Target, a YecA family protein from Methylocucumis oryzae (possibly a single domain): MDYDELQSLLSDTDLTAAEAHGMAVAMISVKPNLTVETWLAELSDDAQALPTQQEHLTGWFCLIQKQLNSDAFEFNPLLPDDEEELVNRLMALKQWCQGFLYGLGRVYQQPIRTKDAQEILKDMTEFTRLDVNAEEGEEEEQAYAEISEYLRSAVFVLKDELSSNT

Starting design, a 65-residue minibinder: MADIERFRRRIRDRVKRLILRLLRRLRRDGDPDRWRRLIDNFRSRTYDIYGDDFWEEIWEDFLGR

Folding the sequences together gives this model.
């Protein structure tokens, strides 16, 4: 999965690849059989703005869906390459969390019942407020890696708790 | 959010707790292949991030409960 590839497919939108991916992940985690049309509708206010990209975006959605529905634990948040500047990676991490929380709100409108799910969503909300102009260094790189892994484990738990086949 | 170090300690504890929850759920489901895949996947990833002690802590909590 290539961050720049998805980003180029979204060039006619106001969304980043991180936002779009986080949104899809949240929606599929709650509704494993969600149709791609629901996600596509959230990417642009004008449904005709993406006609040439639709086949490729459908391929991305299907891949994300396969990763989340499999028993292989293959899912990862889509974030810029590790060689990118930390500022850019932190911005994408914020955007991923923003997209995830937005997508969740679109498909799950019930009270969050468990302590683990409540804490995950509170932490994700805090991540949307990270200062991207933070100092760069080994500690900050380590924190980025830790938060990224936390997002991965959080998705598996939220999917387990909130998933509905109705 | 300037105090990223406080964040890190909380996050480590959260990841450990979430993995324990998944381990206990999959053990209850009785699917040993899926349980093994969870261990293999998460252990390899968290080893590079948190080191050797992290998984010993998980196993102590899982068995000692």
């Amino acid at each position: 999965m290539d961050y720049d590839e998805l980003q180029s497919l979204l060039s006619d939108t106001d969304l980043t690849a991180a936002e779009a991916h986080g949104m899809a992940v949240a929606m599929i985690s709650v509704k494993p059989n969600l149709t791609v049309e629901t996600w596509l509708a959230e990417l642009s206010d004008d449904a005709q703005a993406l006609p040439t990209q639709q086949e490729h975006l459908t391929g991305w959605f299907c891949l994300i869906q396969k990763q989340l529905n499999s028993d292989a634990f293959e899912f990862n948040p889509l974030l810029p390459d590790d060689e990118e500047e930390l500022v850019n990676r932190l911005m994408a991490l914020k955007q991923w969390c923003q997209g995830f929380l937005y997508g969740l709100g679109r498909v799950y409108q019930q009270p969050i019942r468990t302590k683990d799910a409540q804490e995950i969503l509170k932490d994700m909300t805090e991540f949307t407020r990270l200062d991207v102009n933070a100092e760069e260094g080994e500690e900050e790189e380590q924190a980025y890696a830790e938060i990224s892994e936390y997002l991965r484990s959080a998705v598996f738990v939220l999917k387990d708790e909130l998933s509905s086949n109705t | 959010m300037a105090d990223i170090e406080r964040f890190r300690r909380r996050i480590r504890d959260r990841v450990k707790r979430l993995i324990l929850r998944l381990l206990r759920r999959l053990r209850r489901d009785g699917d040993p292949d899926r349980w093994r895949r969870l261990i293999d996947n998460f252990r390899s990833r968290t080893y590079d991030i948190y080191g050797d002690d992290f998984w010993e802590e998980i196993w102590e909590d899982f068995l000692g409960r």

All structures and changes in binding described here came from prediction, not from measurement.

## Mutant 1: I4->M

In the binder's first helix, I4 rested against target A143. The edit I4->M was expected to enhance affinity, and the mutant became the current lead. M4 lay against target E139 instead, perhaps reached more easily by a longer, unbranched side chain.

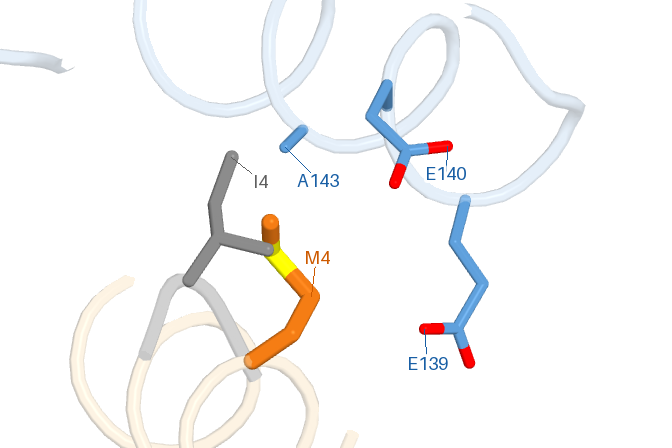
I4->M near E139, E140 and A143, with the old side chain gray, the new one orange and target residues blue. Dashes in these pictures mark polar contacts in a single prediction; the text goes by what most predictions agree on, which may be fewer bonds.

## Mutant 2: I49->L

In the second helix, binder I49 touched target E146 and E149, and its backbone hydrogen-bonded to Q142. With I49->L, affinity was expected to rise again, so this became the current lead. L49 gave up the hydrogen bond but added target A145 to its packing. Moving the branch away from the backbone probably suited this patch, and leucine also favors helices.

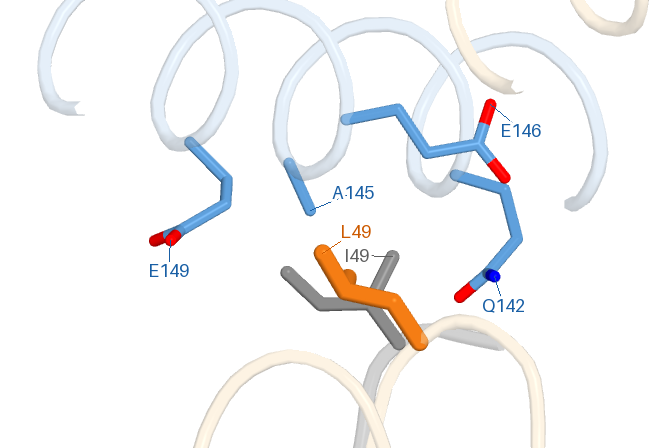
I49->L with target Q142, A145, E146 and E149.

## Mutant 3: Y50->F

Y50->F removed the hydroxyl from a second-helix binder residue that leaned on target E146. This was expected to reduce affinity. F50 still touched E146, so the contacts offered no clear explanation, though a polar tip may be preferable beside a carboxylate.

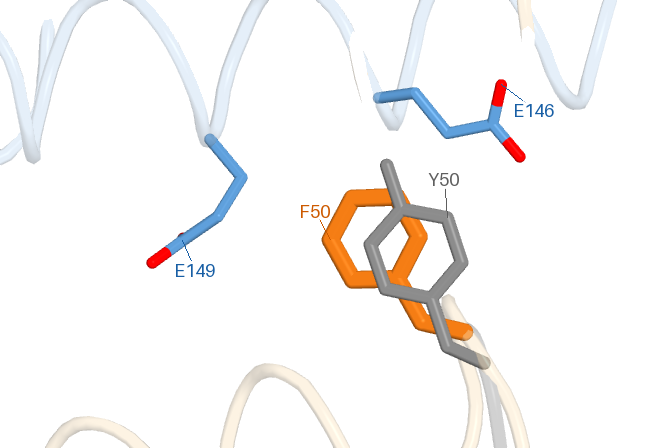
Y50->F beside target E146 and E149.

## Mutant 4: F7->V, L26->M, F42->N

In the first helix, binder F7 met target F127 and I147, and binder L26 met target F73. In the second, F42 covered target F73, R152, S153 and F156. Together, F7->V, L26->M and F42->N were expected to reduce affinity sharply.

V7 kept only I147, M26 stayed on F73, and N42 traded its packing for a hydrogen bond to R152. Losing two aromatic rings likely left hydrophobic surface uncovered, but no one edit could be blamed.

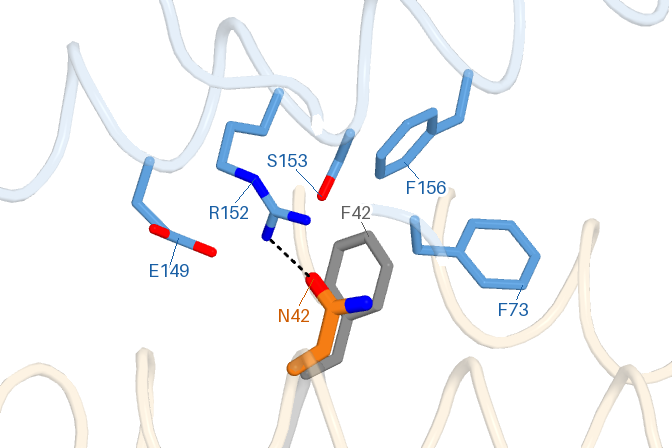
F42->N among target F73, R152, S153 and F156.

## Mutant 5: R10->E, L26->F, R45->W

Binder R10, in the first helix, formed a salt bridge with target E126, and L26 touched target F73. Binder R45, in the second, bridged to target E149, hydrogen-bonded to N76 and lay against the like-charged R152. Predicted affinity fell with R10->E, L26->F and R45->W.

E10 had no lasting partner, F26 remained on F73, and W45 merely rested on N76 and R152. Giving up positive charge against an acidic surface was a plausible cause.

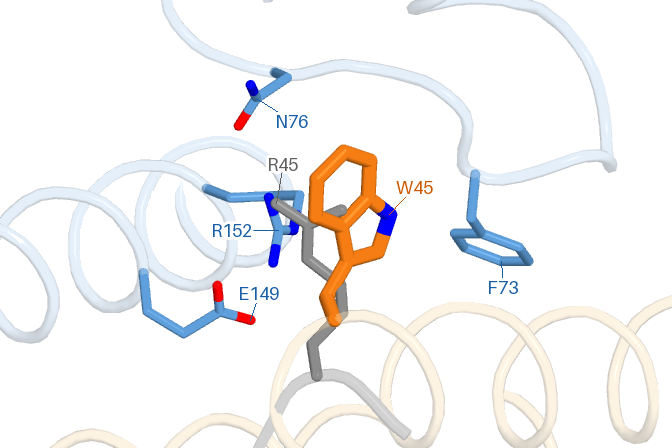
R45->W near target N76, E149 and R152.

## Mutant 6: L49->W

L49->W replaced the binder leucine lying across target A145, E146 and E149. A large drop in affinity was expected. W49 retained A145 and E146 but lost E149, and farther along the helix binder R34 slipped off target F73. The indole may have been too bulky for the helix to sit properly.

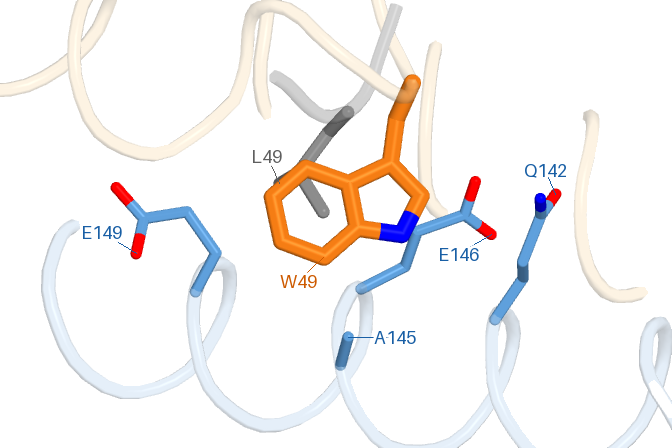
L49->W against target A145, E146 and E149.

## Mutant 7: F42->E

F42->E put a charge where the binder's ring covered target F73, R152, S153 and F156. This edit was expected to reduce affinity greatly. E42 formed a salt bridge with R152, but lost the packing and sat near the negative target E149. As with asparagine earlier, a polar bond to R152 seemed a poor substitute for the ring.

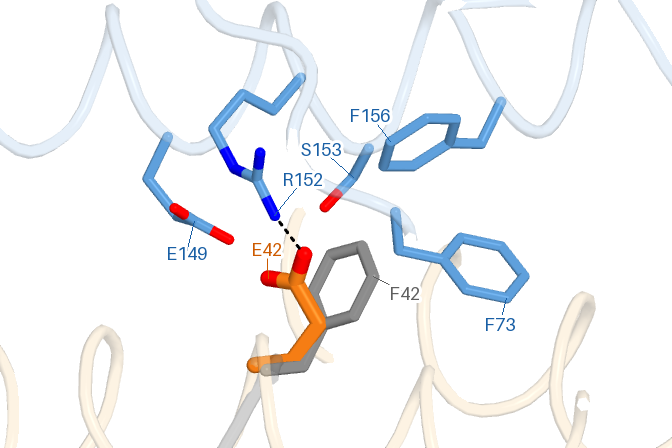
F42->E with target F73, E149, R152, S153 and F156.

## Mutant 8: R17->K

From the first helix, binder R17 made salt bridges to target D116 and E119. R17->K was expected to leave affinity about the same, and the current lead stayed. K17 kept both bridges, so the guanidinium group apparently offered nothing special here.

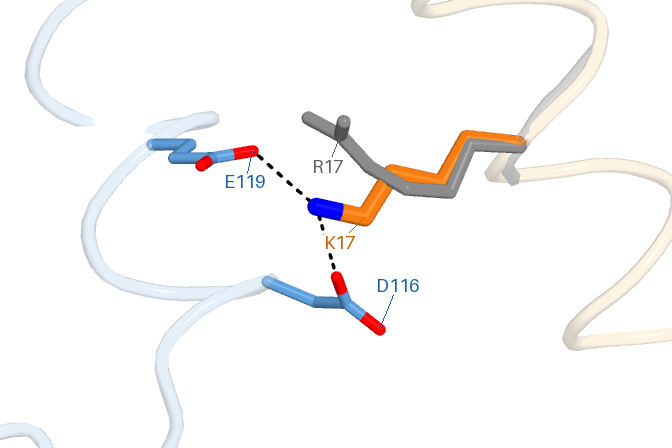
R17->K facing target D116 and E119.

## Mutant 9: E5->V, R21->S, L49->Y

In the first helix, binder E5 only grazed target E139, while R21 lay on target V157 and bridged to D160 and E161. Binder L49 sat on target A145, E146 and E149. The combination of E5->V, R21->S and L49->Y was expected to reduce affinity substantially.

V5 gained packing on target E139 and E140, but S21 lost the bridges and just brushed target D116. Y49 lost E149, as tryptophan had. Either loss could have mattered.

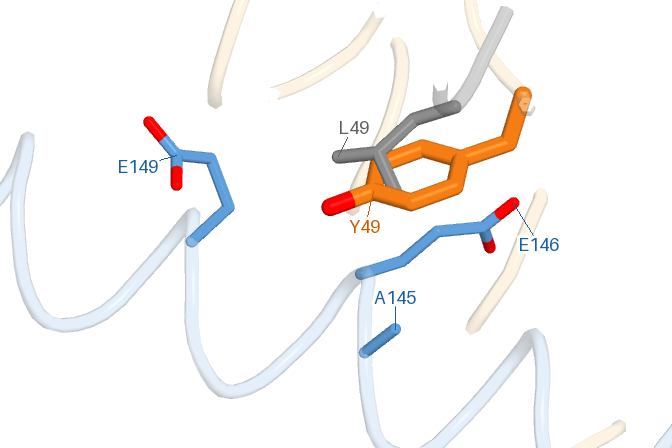
L49->Y over target A145, E146 and E149.

## Mutant 10: R45->I

R45->I changed only the binder arginine that bonded to target N76 and E149 beside R152. Lower affinity was expected. I45 touched just E149, which suggested that the lost hydrogen bond and salt bridge outweighed any relief from repulsion by R152.

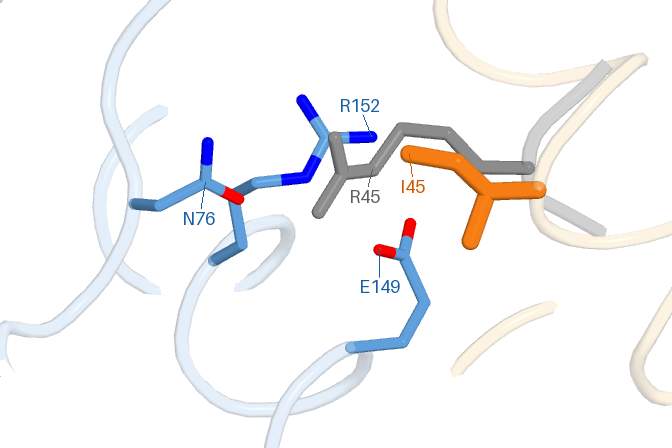
R45->I near target N76, E149 and R152.

## Mutant 11: R14->Y, L18->F, R34->G

In the first helix, binder R14 bridged to target E119 and D123 and lay on Y150, while L18 nestled among target D116, I120, Y150, S153, A154 and V157. In the second, R34 bridged to target D71 and touched F73. R14->Y, L18->F and R34->G were together expected to weaken binding severely.

Y14 packed on D123 and Y150 without salt bridges, F18 kept leucine's neighbors, and G34 scarcely reached F73. Lost charge pairing probably contributed, and glycine may have loosened the helix.

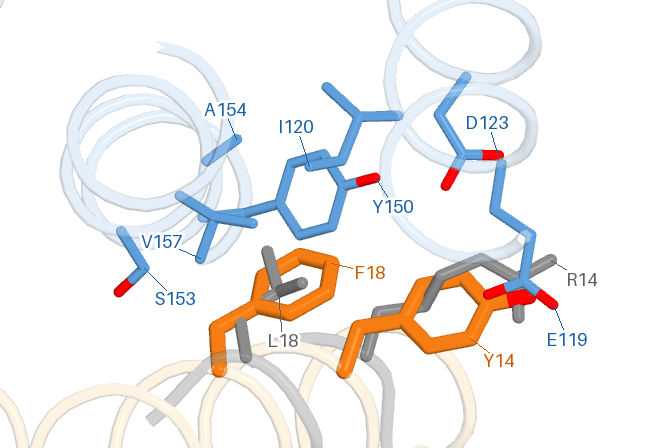
L18->F and R14->Y around target E119, I120, D123, Y150 and V157.

## Mutant 12: R14->Y, R21->L, R25->T

R14->Y, R21->L and R25->T removed a stripe of arginines from the binder's first helix. R14 had paired with target E119 and D123, R21 with D160 and E161, and R25 with D160. The mutant was expected to have far lower affinity.

Y14 rested on target D123 and Y150, L21 rested on D116 and V157, and T25 hardly met D160. Neutral packing apparently could not replace these salt bridges.

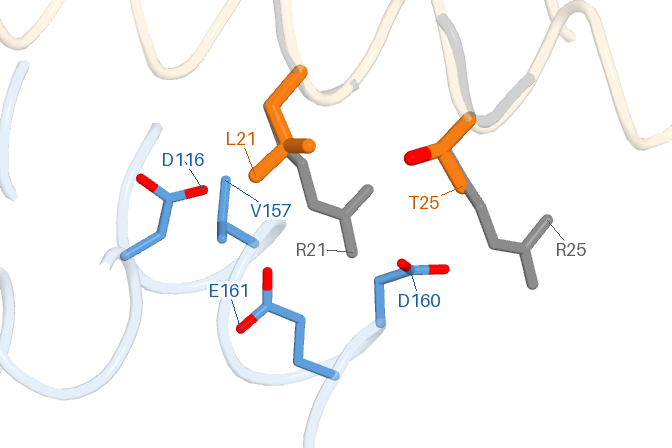
R21->L and R25->T with target D116, V157, D160 and E161.

## Mutant 13: R10->N, R14->Y, R21->L

Here R14->Y and R21->L, at the binder's bridges to target E119, D123, D160 and E161, came with R10->N, at its bridge to E126. Affinity was expected to decline, though less steeply than in the previous mutant.

N10 found no stable partner, Y14 touched only target Y150, and L21 again met D116 and V157. The retained binder R25 picked up target E161, which may have softened the loss.

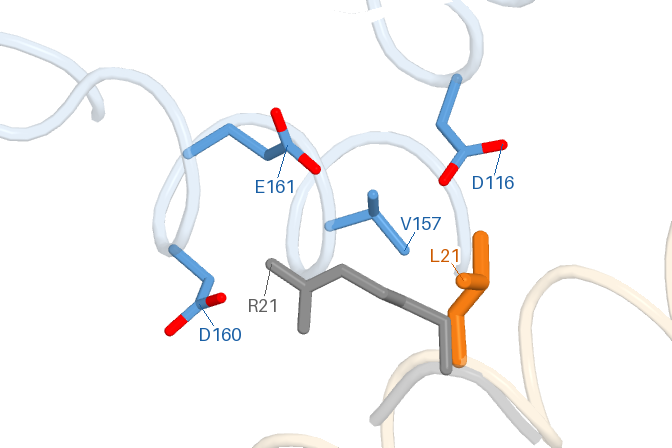
R21->L among target D116, V157, D160 and E161.

## Mutant 14: L18->F

L18->F was now tried alone, at the binder position enclosed by target D116, I120, Y150, S153, A154 and V157. It was expected to reduce affinity. F18 had the same neighbors, but binder R21 lost its bridge to target D160, and binder R37 and F42 came off target F73. The larger ring may have nudged the binder out of place.

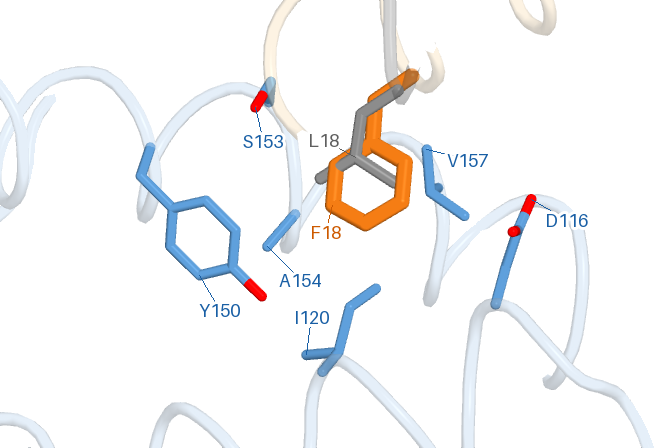
L18->F among target D116, I120, Y150, S153, A154 and V157.

## Mutant 15: L18->N, R25->K, N41->S

Binder L18 occupied that same site, and R25 bridged to target D160. In the second helix, binder N41 hydrogen-bonded to target R152 and the backbone of F73. L18->N, R25->K and N41->S were expected to enhance affinity, making this mutant the current lead.

N18 packed only on target S153 and V157, but gained a hydrogen bond to S153. K25 preserved the bridge. S41 kept asparagine's bonds and added a backbone hydrogen bond with R152, while binder V15 and F42 gained contact with target E149. Smaller polar residues may have let the helices settle closer, although the credit could not be divided among the edits.

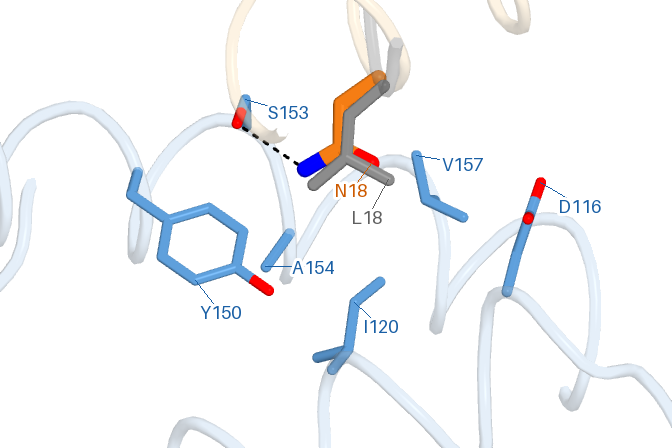
L18->N with target I120, Y150, S153 and V157.

## Mutant 16: R17->Q

In the current lead, binder R17 lay against target D116 and bridged to both D116 and E119. No real change in affinity was expected from R17->Q, and it was not carried forward. Q17 had no persistent target contact, so those bridges apparently added little, perhaps because water competed for them.

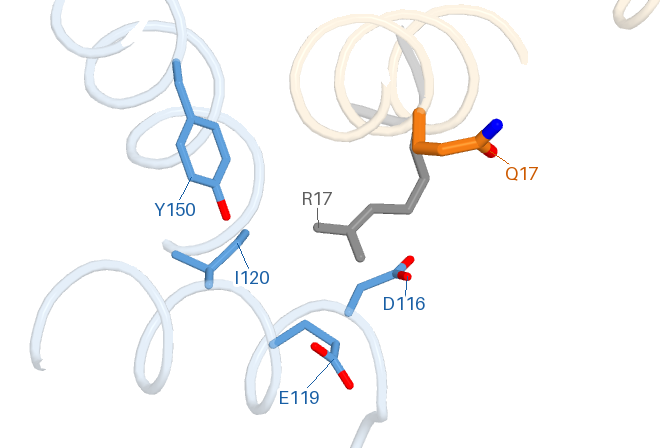
R17->Q near target D116 and E119.

## What this target wants

The best design was mutant 15, carrying I4->M, L18->N, R25->K, N41->S and I49->L. It had a confidently modelled interface and was expected to bind far more tightly than the starting design.

Final sequence: MADMERFRRRIRDRVKRNILRLLRKLRRDGDPDRWRRLIDSFRSRTYDLYGDDFWEEIWEDFLGR

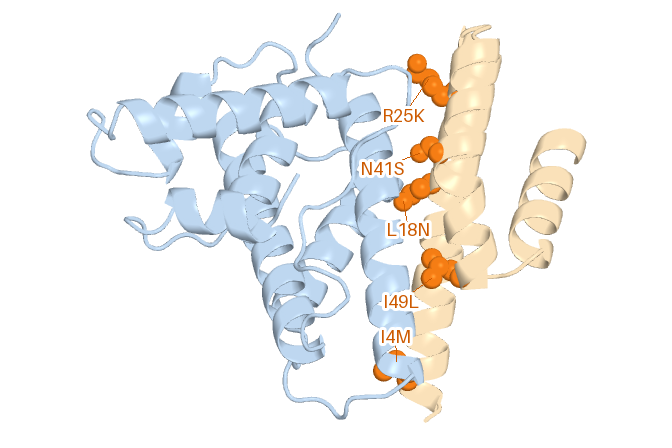
The final complex, with the target pale blue, the binder pale orange and side chains changed from the start shown as orange spheres.

The predictions favored a hydrophobic center bordered by positive charge. Binder F7, I11, V15 and L22 covered target F127, I147, Y150, F156 and V157, while L26 and L38 met target F73. Of these binder positions, only 7 and 26 were varied, and never alone. Single edits made a firmer case for phenylalanine at binder position 42, leucine at 49 and tyrosine at 50. Methionine was preferred at 4, although it made no steady contact in the final model.

Around that center, the target's acids appeared to want long, basic side chains. Binder R45 had direct support, whereas R10, R14, R21, R34 and a positive residue at 25 were supported only by combined edits. Position 17 tolerated losing its charge. Small hydrogen-bonding residues at 18 and 41 were favored as a set with K25.

The predictions argued against bulky aromatics at binder positions 18 and 49, polar replacements for F42, and stripping several arginines from the face that met the target's acids.